The target was a YrhB domain-containing protein from Spirosoma, possibly a single domain of the full protein. The binding site spanned helices, strands and loops, and mixed hydrophobic side chains with polar groups.

Target sequence: MKTAVLYAFLIITCQSVKKHPTSKMTQQEARTIALEYMKTLDLDKPGEHFVIIDSKIIEKSYAWVFPITTEMHNKTGDIKYAVPGVGPIIVDRQHRTAHIAPTSVPIETYLKYYEDQLKKP

The starting binder was a 123-residue nanobody: QVQLQESGGGLVQAGGSLRLSCTTSGLIDPLFIMSWFRQAPGEEREFVGAIELVTDKTDYADSVKGRFTISRDNAKNTFYLQMNSLKTEDTAVYYCAAGTTDYLRRARRYDYWGQGTQVTVSS

Predicted starting complex, target first:
């Protein structure tokens, strides 16, 4: 009797694990979402074409993080081309949505806040 | 899509207190800032106060500072405006408003607004 109950519990646990597919969103899939989202922000102005900073992309279990800057800043490193107040693009790996992070807090602080929001019922 | 619903308005005597609530639902976009505005008949909409949700930093209009307090209950997705030492000049429709992180690149600071709740302060 007790042995059968323990066995049934283990079977239920295994079935639950199989029902929760892992987020397999690749960097390239996330990059495509980020680029489409950037178009909605209407960021480009004469001399201010925005691009992803490939060397600074961050992967988290819940999101891909794409820092962005102007093409001229990315190519030259010259701060006169930088545009302050434009944070990285966050791509949610499960919901496949995008938003821009604020620059008023460190990115790690924002990512903790965002992860905590994902846990709310 | 974010939906905001105010409650807690009503009639109160001068010197009294009232607490307004703003409940959020339908959260697709992460919210960054929550605020209260008010509008008396024939007047422009006036900023009352705001809270930044990452840091809990608050800011208040000079006319309400020291009398009004913004707080929140994350478990209930609810934001509060505690109004103390009420004056007849505080009579207005009070609105809850919410902004997302992308307001920094768009023309609009607050993307979502409630319908308002009436507060009337009698002498």
């Amino acid at each position: 009797m007790k042995t059968a109950v323990l066995y049934a519990f283990l079977i239920i646990t295994c079935q639950s694990v199989k029902k929760h597919p892992t987020s397999k969103m690749t960097q390239q899939e996330a990059r495509t979402i980020a680029l489409e989202y950037m178009k909605t922000l209407d960021l480009d102005k004469p001399g201010e074409h925005f691009v992803i900073i490939d060397s600074k992309i961050i992967e988290k279990s819940y999101a891909w993080v794409f820092p962005i800057t102007t093409e001229m800043h990315n190519k030259t490193g010259d701060i006169k081309y930088a545009v302050p107040g434009v944070g990285p693009i966050i791509v949610d790996r499960q919901h496949r949505t995008a938003h821009i992070a604020p620059t008023s807090v460190p990115i790690e602080t924002y990512l903790k806040y965002y992860e905590d929001q994902l846990k709310k019922p | 899509q974010v939906q905001l619903q105010e409650s807690g308005g009503g009639l109160v005597q001068a010197g009294g207190s009232l607490r307004l609530s703003c409940t959020t639902s339908g959260l697709i976009d992460p919210l960054f800032i929550m605020s209260w505005f008010r509008q008396a008949p024939g007047e422009e909409r006036e900023f009352v106060g705001a809270i930044e949700l990452v840091t809990d930093k608050t800011d208040y209009a000079d006319s309400v500072k020291g009398r009004f307090t913004i707080s929140r209950d994350n478990a209930k997705n609810t934001f509060y405006l505690q109004m103390n030492s009420l004056k007849t000049e505080d009579t207005a429709v009070y609105y809850c408003a919410a902004g997302t992180t992308d307001y920094l690149r768009r023309a609009r600071r607050y993307d979502y607004w409630g319908q308002g709740t009436q507060v009337t302060v009698s002498s």

Every structure and outcome here came from prediction, with nothing measured. Numbering is sequential along each chain rather than by an antibody scheme, and residues are the binder's unless assigned to the target. Each design was made from, and compared with, the best so far, called the template.

Initially, CDR1 met target Pro102, Tyr113 and Tyr114, CDR2 met target Ser104, Val105 and Tyr113, and CDR3 met target Ile100. Two framework asparagines hydrogen-bonded to target Lys120.

## Design 1

Asp29Ala in CDR1 and Tyr103Arg in CDR3 replaced residues with no consistent target contact. Predicted affinity declined sharply from that of the template. No reliable binding pose emerged, so contacts could not explain the loss.

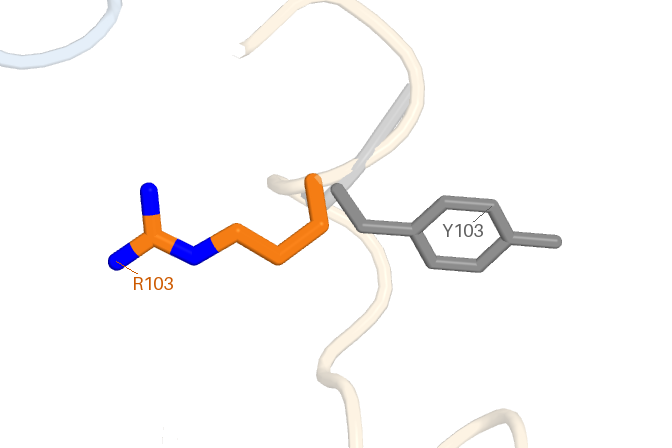
Tyr103Arg, with no target residue near enough to draw (close-ups show old side chains in gray, new ones in orange and target residues in blue). Here and below, any dashes link polar atoms that lie close in one sampled model; the text follows the consensus of the predictions, so the two can differ.

## Design 2

Pro30Ile in CDR1 was combined with Asp56Gly in CDR2 and Tyr103Arg. Only Pro30 had a stable contact, against target Tyr114. Predicted binding trailed the template's by a wide margin. The pose was again uncertain, and no single mutation could be blamed.

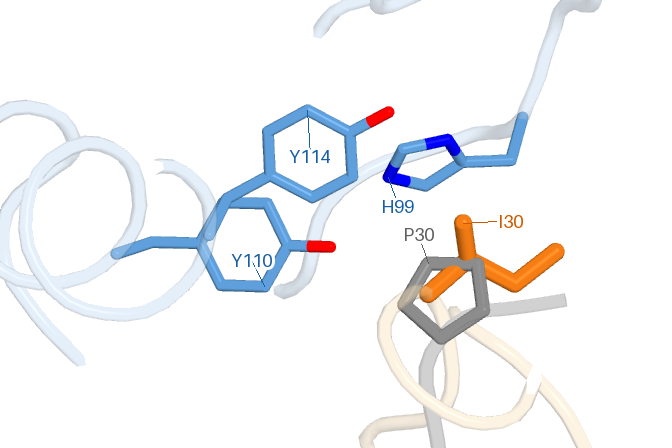
Pro30Ile with target His99, Tyr110 and Tyr114.

## Design 3

Asp29Ala and Pro30Ile were paired, together with Arg109Lys in CDR3. Of the old residues, only Pro30 had rested on the target, at Tyr114. With these mutations, computed affinity rose, and this design became the template.

The binder shifted, placing Ala29 against target Tyr114, Gln117 and Leu118, Ile30 against target His99, and Leu27 against target His95. Lys109 made no lasting contact, while Leu31 and Leu53 lost interactions with target Tyr113. A small nonpolar residue at 29 probably suited the largely hydrophobic helix face better than a carboxylate, although its contribution was not isolated.

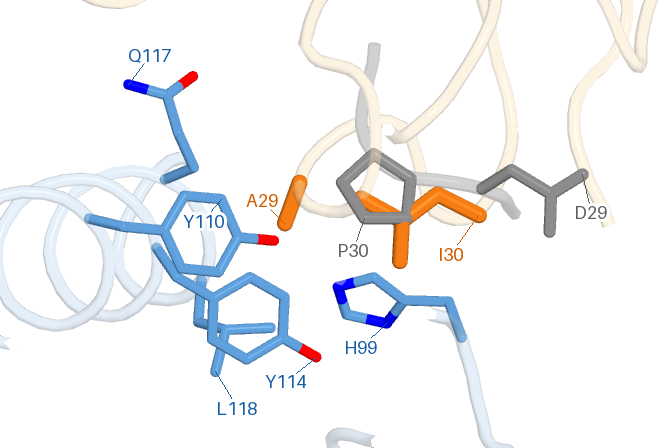
Pro30Ile and Asp29Ala with target His99, Tyr110, Tyr114, Gln117 and Leu118.

## Design 4

This design carried Leu27Asp, Thr100Val and Tyr103Glu. Leu27 had lain against target His95, and Tyr103 had grazed target Gly85. Thr100 had contacted target His99 and hydrogen-bonded to the target backbone at Ile100. The variant was expected to bind far less tightly than the template. No dependable pose was found. Losing the threonine hydroxyl or putting charge on a packing position could each have contributed.

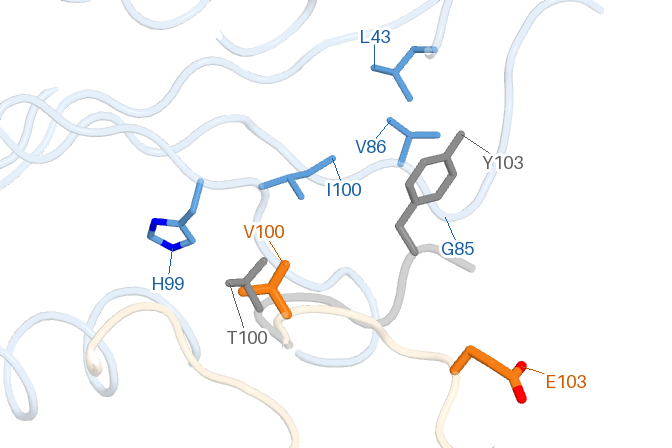
Tyr103Glu and Thr100Val laid onto the template's pose, with target Leu43, Gly85, Val86, His99 and Ile100.

## Design 5

Leu53Met and Thr55Phe changed CDR2 residues that had only brushed target Tyr113 and Val105, respectively. Calculations indicated that the pair favored complex formation, and it entered the template.

Met53 packed against target Tyr113 and Phe55 against target Val105. Phe32 also reached that valine, and Leu31 regained its backbone hydrogen bond to target Tyr113. The longer hydrophobic side chains appeared to fill space that their predecessors had left open.

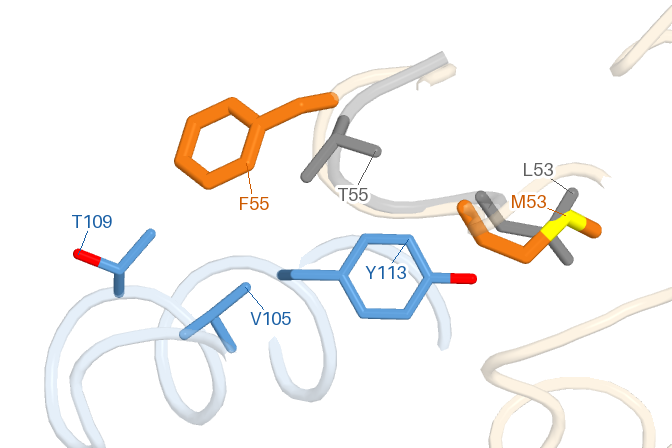
Thr55Phe and Leu53Met with target Val105, Thr109 and Tyr113.

## Design 6

Ile28Lys altered a CDR1 residue without a regular partner, and Asp102Ser altered CDR3. Asp102 had packed against target Pro102 and Ser104, hydrogen-bonding to the Ser104 side chain and the backbone of target Thr103 and Ser104. Modelled affinity dropped steeply.

Lys28 found no partner, and Ser102 only skimmed target Pro102 and Thr103. The pose moved, with Ile30 displacing Ala29 on the target helix. Serine probably could not replace a carboxylate that accepted several hydrogen bonds at once.

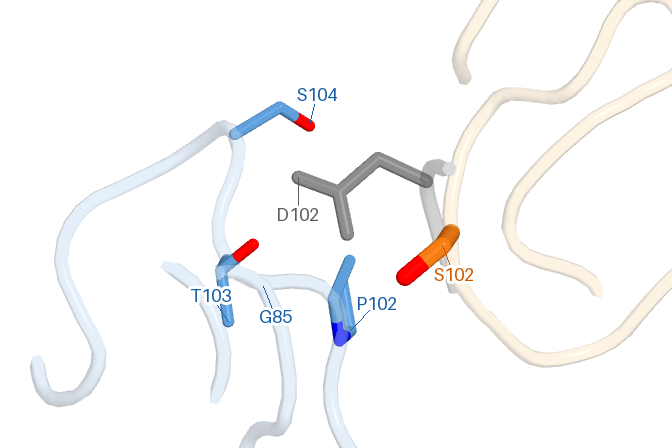
Asp102Ser with target Gly85, Pro102, Thr103 and Ser104.

## Design 7

Leu27Phe and Leu31Ile accompanied Asp102Ile. Leu27 had touched target His95 and Thr97, Leu31 had bonded through its backbone to target Tyr113, and Asp102 had held the target loop around Ser104. Predicted binding fell well short of the template's.

Phe27 reached target His95 and Leu118, and Ile31 kept the backbone bond. Ile102 made only glancing contact, however, and Thr100 and Thr101 lost their hydrogen bonds to the target backbone. This suggested that Asp102 helped hold the neighboring CDR3 residues in place.

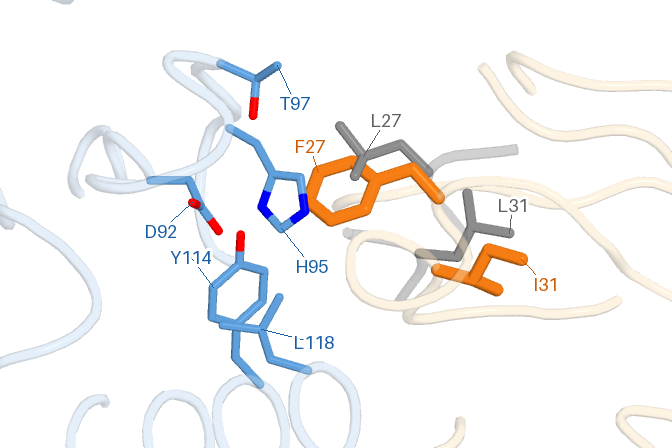
Leu27Phe and Leu31Ile with target Asp92, His95, Thr97, Tyr114 and Leu118.

## Design 8

Leu27Gly, Leu31Val and Tyr103Ser shortened three residues that had contacted target His95 and Thr97, Tyr113, and Gly85, respectively. With these mutations, computed affinity fell.

Val31 retained the backbone hydrogen bond, but Gly27 and Ser103 had no stable contacts. In a shifted pose, Ile28 took over target His95, Ile30 met target Tyr113 and Tyr114, and Ala29 left the helix. Removing the leucine at 27 may have loosened CDR1.

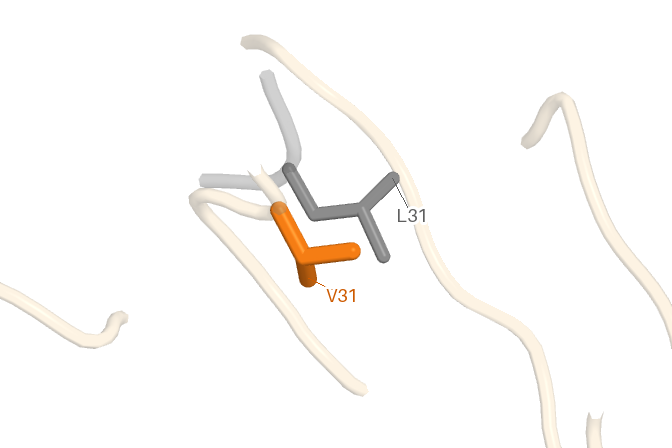
Leu31Val, with no target residue near enough to draw.

## Design 9

Tyr103Phe, Leu104Arg and Arg105Gly were adjacent in CDR3. Tyr103 had grazed target Gly85, and Leu104 had rested on target Val86. Arg105 had formed a salt bridge with target Glu48, bonded to the backbone of target Leu43, and packed against target Val83 and the like-charged Lys45. The variant was expected to bind less tightly than the template.

Phe103 settled against target Gly85 and Val86, but Arg104 and Gly105 made no persistent contacts. The added packing apparently could not offset the loss of both the leucine and the salt bridge.

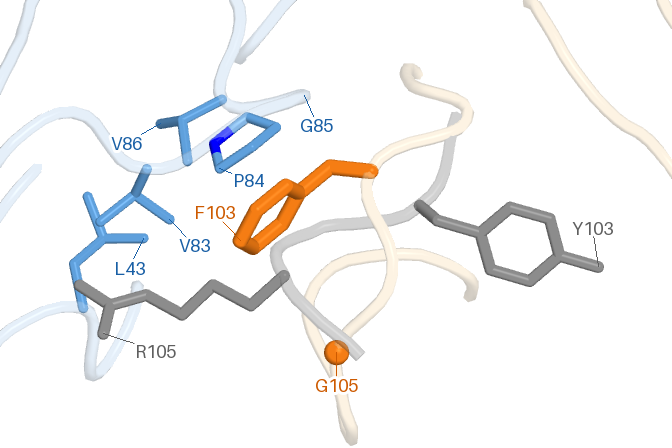
Arg105Gly and Tyr103Phe, with the old binder laid onto the new pose, beside target Leu43, Val83, Pro84, Gly85 and Val86.

## Design 10

Leu27Thr and Phe32Ser changed CDR1, where Leu27 had covered target His95 and Thr97, and Phe32 target Pro102 and Val105. Calculations indicated that the pair strongly disfavored complex formation. The binder could not be placed with confidence. Small polar residues were presumably poor substitutes at these two packing positions.

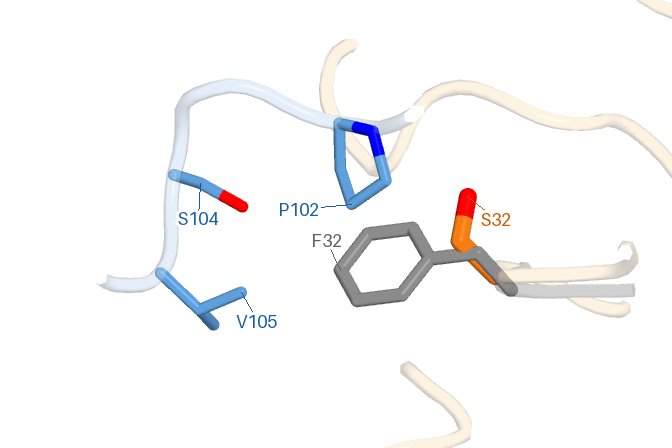
Phe32Ser laid onto the template's pose, with target Pro102, Ser104 and Val105.

## Design 11

Thr100Phe, Asp102Asn and Tyr103Ser were introduced together. Thr100 and Asp102 had hydrogen-bonded to the target backbone, whereas Tyr103 had lightly touched target Gly85. Predicted affinity declined greatly, and no credible pose remained. Phenylalanine lacks a hydroxyl and asparagine trades an acceptor for a donor, so either might have disrupted the hydrogen bonding.

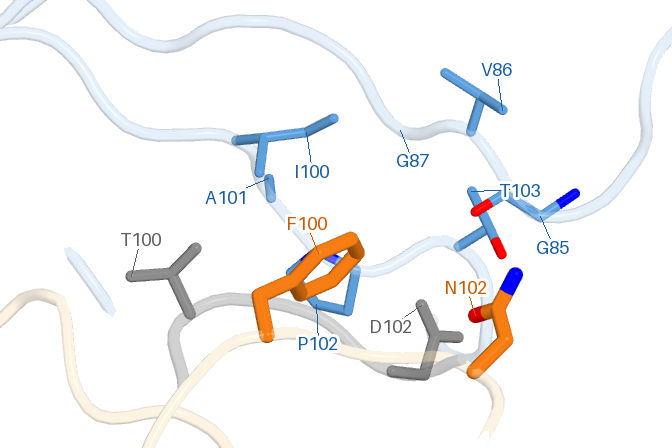
Thr100Phe and Asp102Asn laid onto the template's pose, with target Gly85, Val86, Gly87 and Ile100 through Thr103.

## Design 12

Thr101Glu and Asp102Gln lengthened two CDR3 side chains. Thr101 had packed against target Ile100 and bonded to the backbone of target Ala101, beside the bonds from Asp102 to target Thr103 and Ser104. Modelled binding lagged far behind the template's. The pose was unresolved, but short polar residues seemed better suited to lying this close to the target backbone.

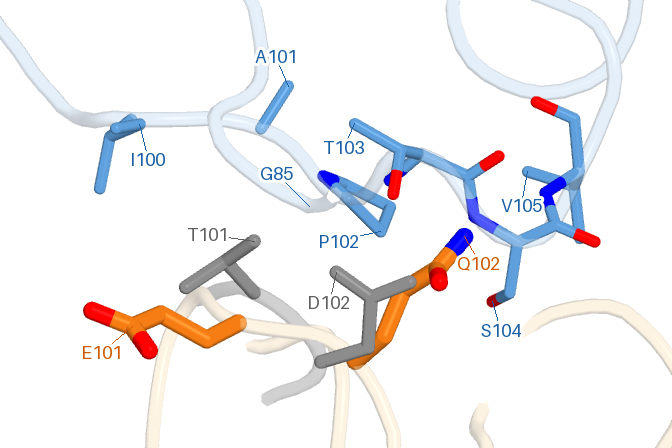
Asp102Gln and Thr101Glu laid onto the template's pose, with target Gly85 and Ile100 through Val105.

## Design 13

Ala29Ser and Ile30Ser replaced the residues facing target Tyr114, Gln117 and Leu118, and target His99, respectively. With two serines, computed affinity fell substantially. Both kept the same partners, so the contact pattern did not explain the result. Burying hydroxyls in place of hydrocarbon may have been costly.

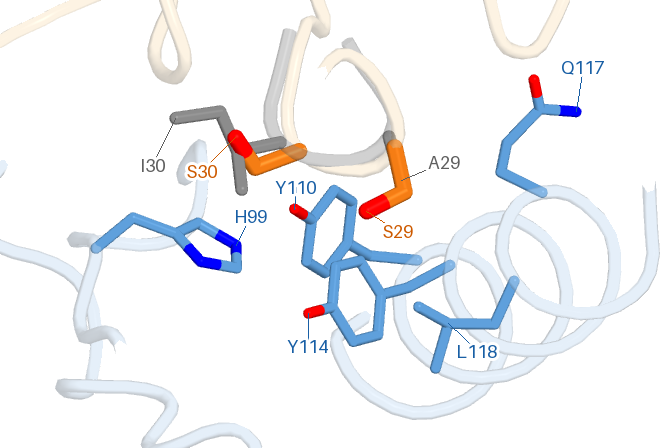
Ala29Ser and Ile30Ser with target His99, Tyr110, Tyr114, Gln117 and Leu118.

## Design 14

This design combined Ala29Phe, Phe32Tyr and Leu104Asp. Ala29 had sat against the target helix, Phe32 against target Pro102 and Val105, and Leu104 against target Val86. The variant was expected to bind much more weakly, and it yielded no trustworthy pose. Crowding at 29 and polar groups facing hydrophobic surfaces were both plausible causes.

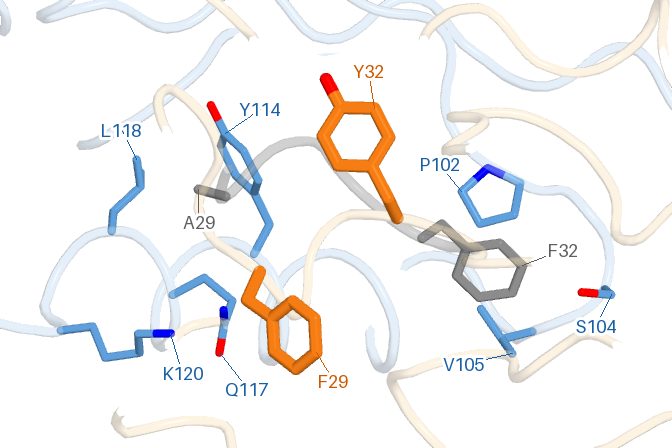
Ala29Phe and Phe32Tyr laid onto the template's pose, with target Pro102, Ser104, Val105, Tyr114, Gln117, Leu118 and Lys120.

## Design 15

Asp56Gly and Tyr103Arg were revisited on the current template, in which Asp56 had no firm contact and Tyr103 skimmed target Gly85. Calculations indicated that the pair favored complex formation, and it was carried forward.

Gly56 remained without a partner and Arg103 still only skimmed target Gly85, leaving the gain unexplained by contacts. Both mutations had appeared in the poorly ranked Design 2, so their effect seemed to depend on the surrounding sequence.

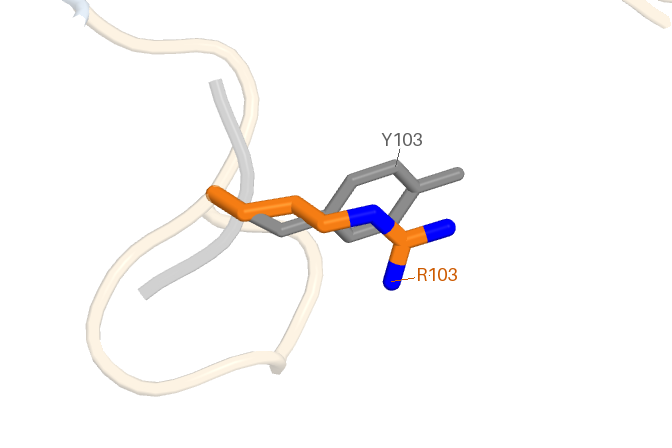
Tyr103Arg, with no target residue close enough to show.

## Design 16

Phe55Thr restored the starting residue, alongside Leu104Phe. Phe55 had packed against target Val105 and Thr109, and Leu104 against target Leu43 and Val86. Predicted affinity declined markedly.

Thr55 scarcely reached target Val105, and Phe104 made no stable contact. Phe32 lost target Val105, and Thr100 and Thr101 lost their bonds to the target backbone. New contacts from Asn77 to target Lys120 and from Asp102 to target Pro102 evidently did not make up for weakening two hydrophobic patches.

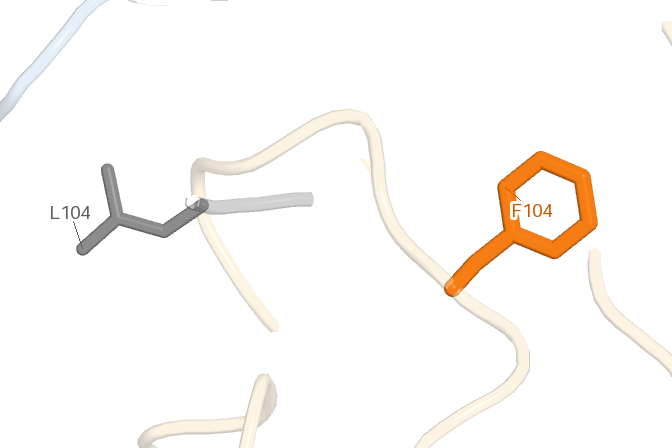
Leu104Phe, with the old binder laid onto the new pose and no target residue near enough to draw.

## Design 17

Ala29Lys was paired with Thr101Ser. Ala29 had rested on target Tyr114, Gln117 and Leu118, while Thr101 had touched target Ile100 and Pro102 and bonded to the backbone of target Ala101. Computed binding trailed the template's badly.

Lys29 hydrogen-bonded to the backbone of target Gln117 and Lys120 but lost target Tyr114. Ser101 kept its hydrogen bond but lost target Pro102. Asp102 gained bonds to the target backbone, whereas Leu27 and Leu104 lost their packing. The extra hydrogen bonds apparently counted for less than the lost nonpolar contacts.

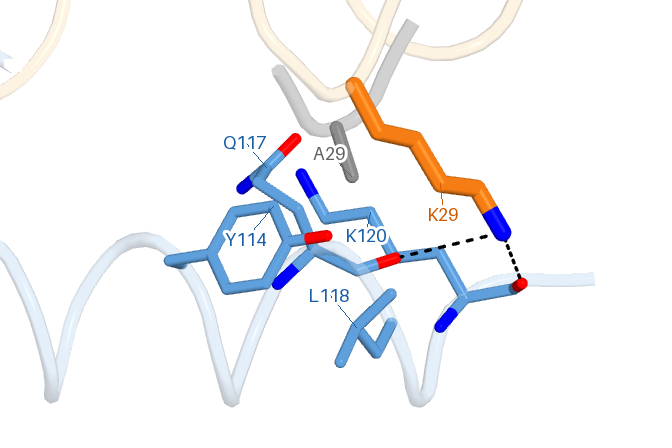
Ala29Lys with target Tyr114, Gln117, Leu118 and Lys120.

## What the predictions favored

Design 15 was the best overall, with a confidently modelled interface and far better predicted binding than the starting nanobody. It carried Asp29Ala, Pro30Ile, Leu53Met, Thr55Phe, Asp56Gly, Tyr103Arg and Arg109Lys.

Final sequence: QVQLQESGGGLVQAGGSLRLSCTTSGLIAILFIMSWFRQAPGEEREFVGAIEMVFGKTDYADSVKGRFTISRDNAKNTFYLQMNSLKTEDTAVYYCAAGTTDRLRRARKYDYWGQGTQVTVSS

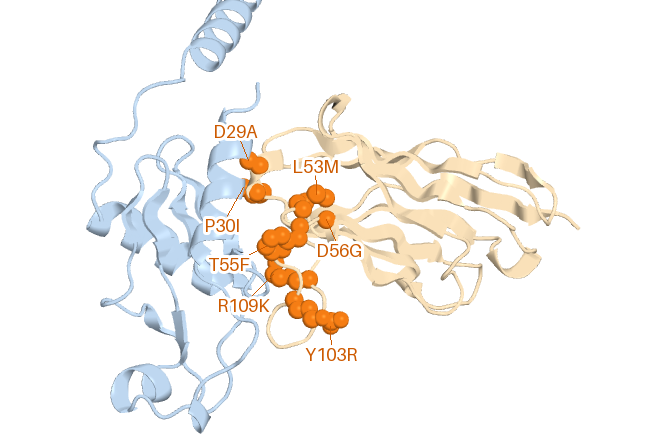
The final complex, with the target in pale blue, the binder in pale orange and side chains that differ from the start as orange spheres.

Because mutations always came in groups, preferences at individual positions remained inferences. In CDR1, the predictions favored a small alanine at 29 against target Tyr114, Gln117 and Leu118, flanked by hydrophobic Leu27 and Ile30 on target His95 and His99. Phe32, Met53, Val54 and Phe55 together supplied nonpolar cover for target Pro102, Val105, Thr109 and Tyr113.

In CDR3, they favored short polar side chains, with Thr100 and Thr101 bonding to the target backbone and Asp102 to target Ser104. Beyond these, leucine at 104 suited target Leu43 and Val86, and arginine at 105 paired with target Glu48.

The changes to avoid, on these predictions, were bulk or polarity at 29, small polar residues at 27, 30, 32 or 55, and replacement of Thr100, Thr101, Asp102, Leu104 or Arg105.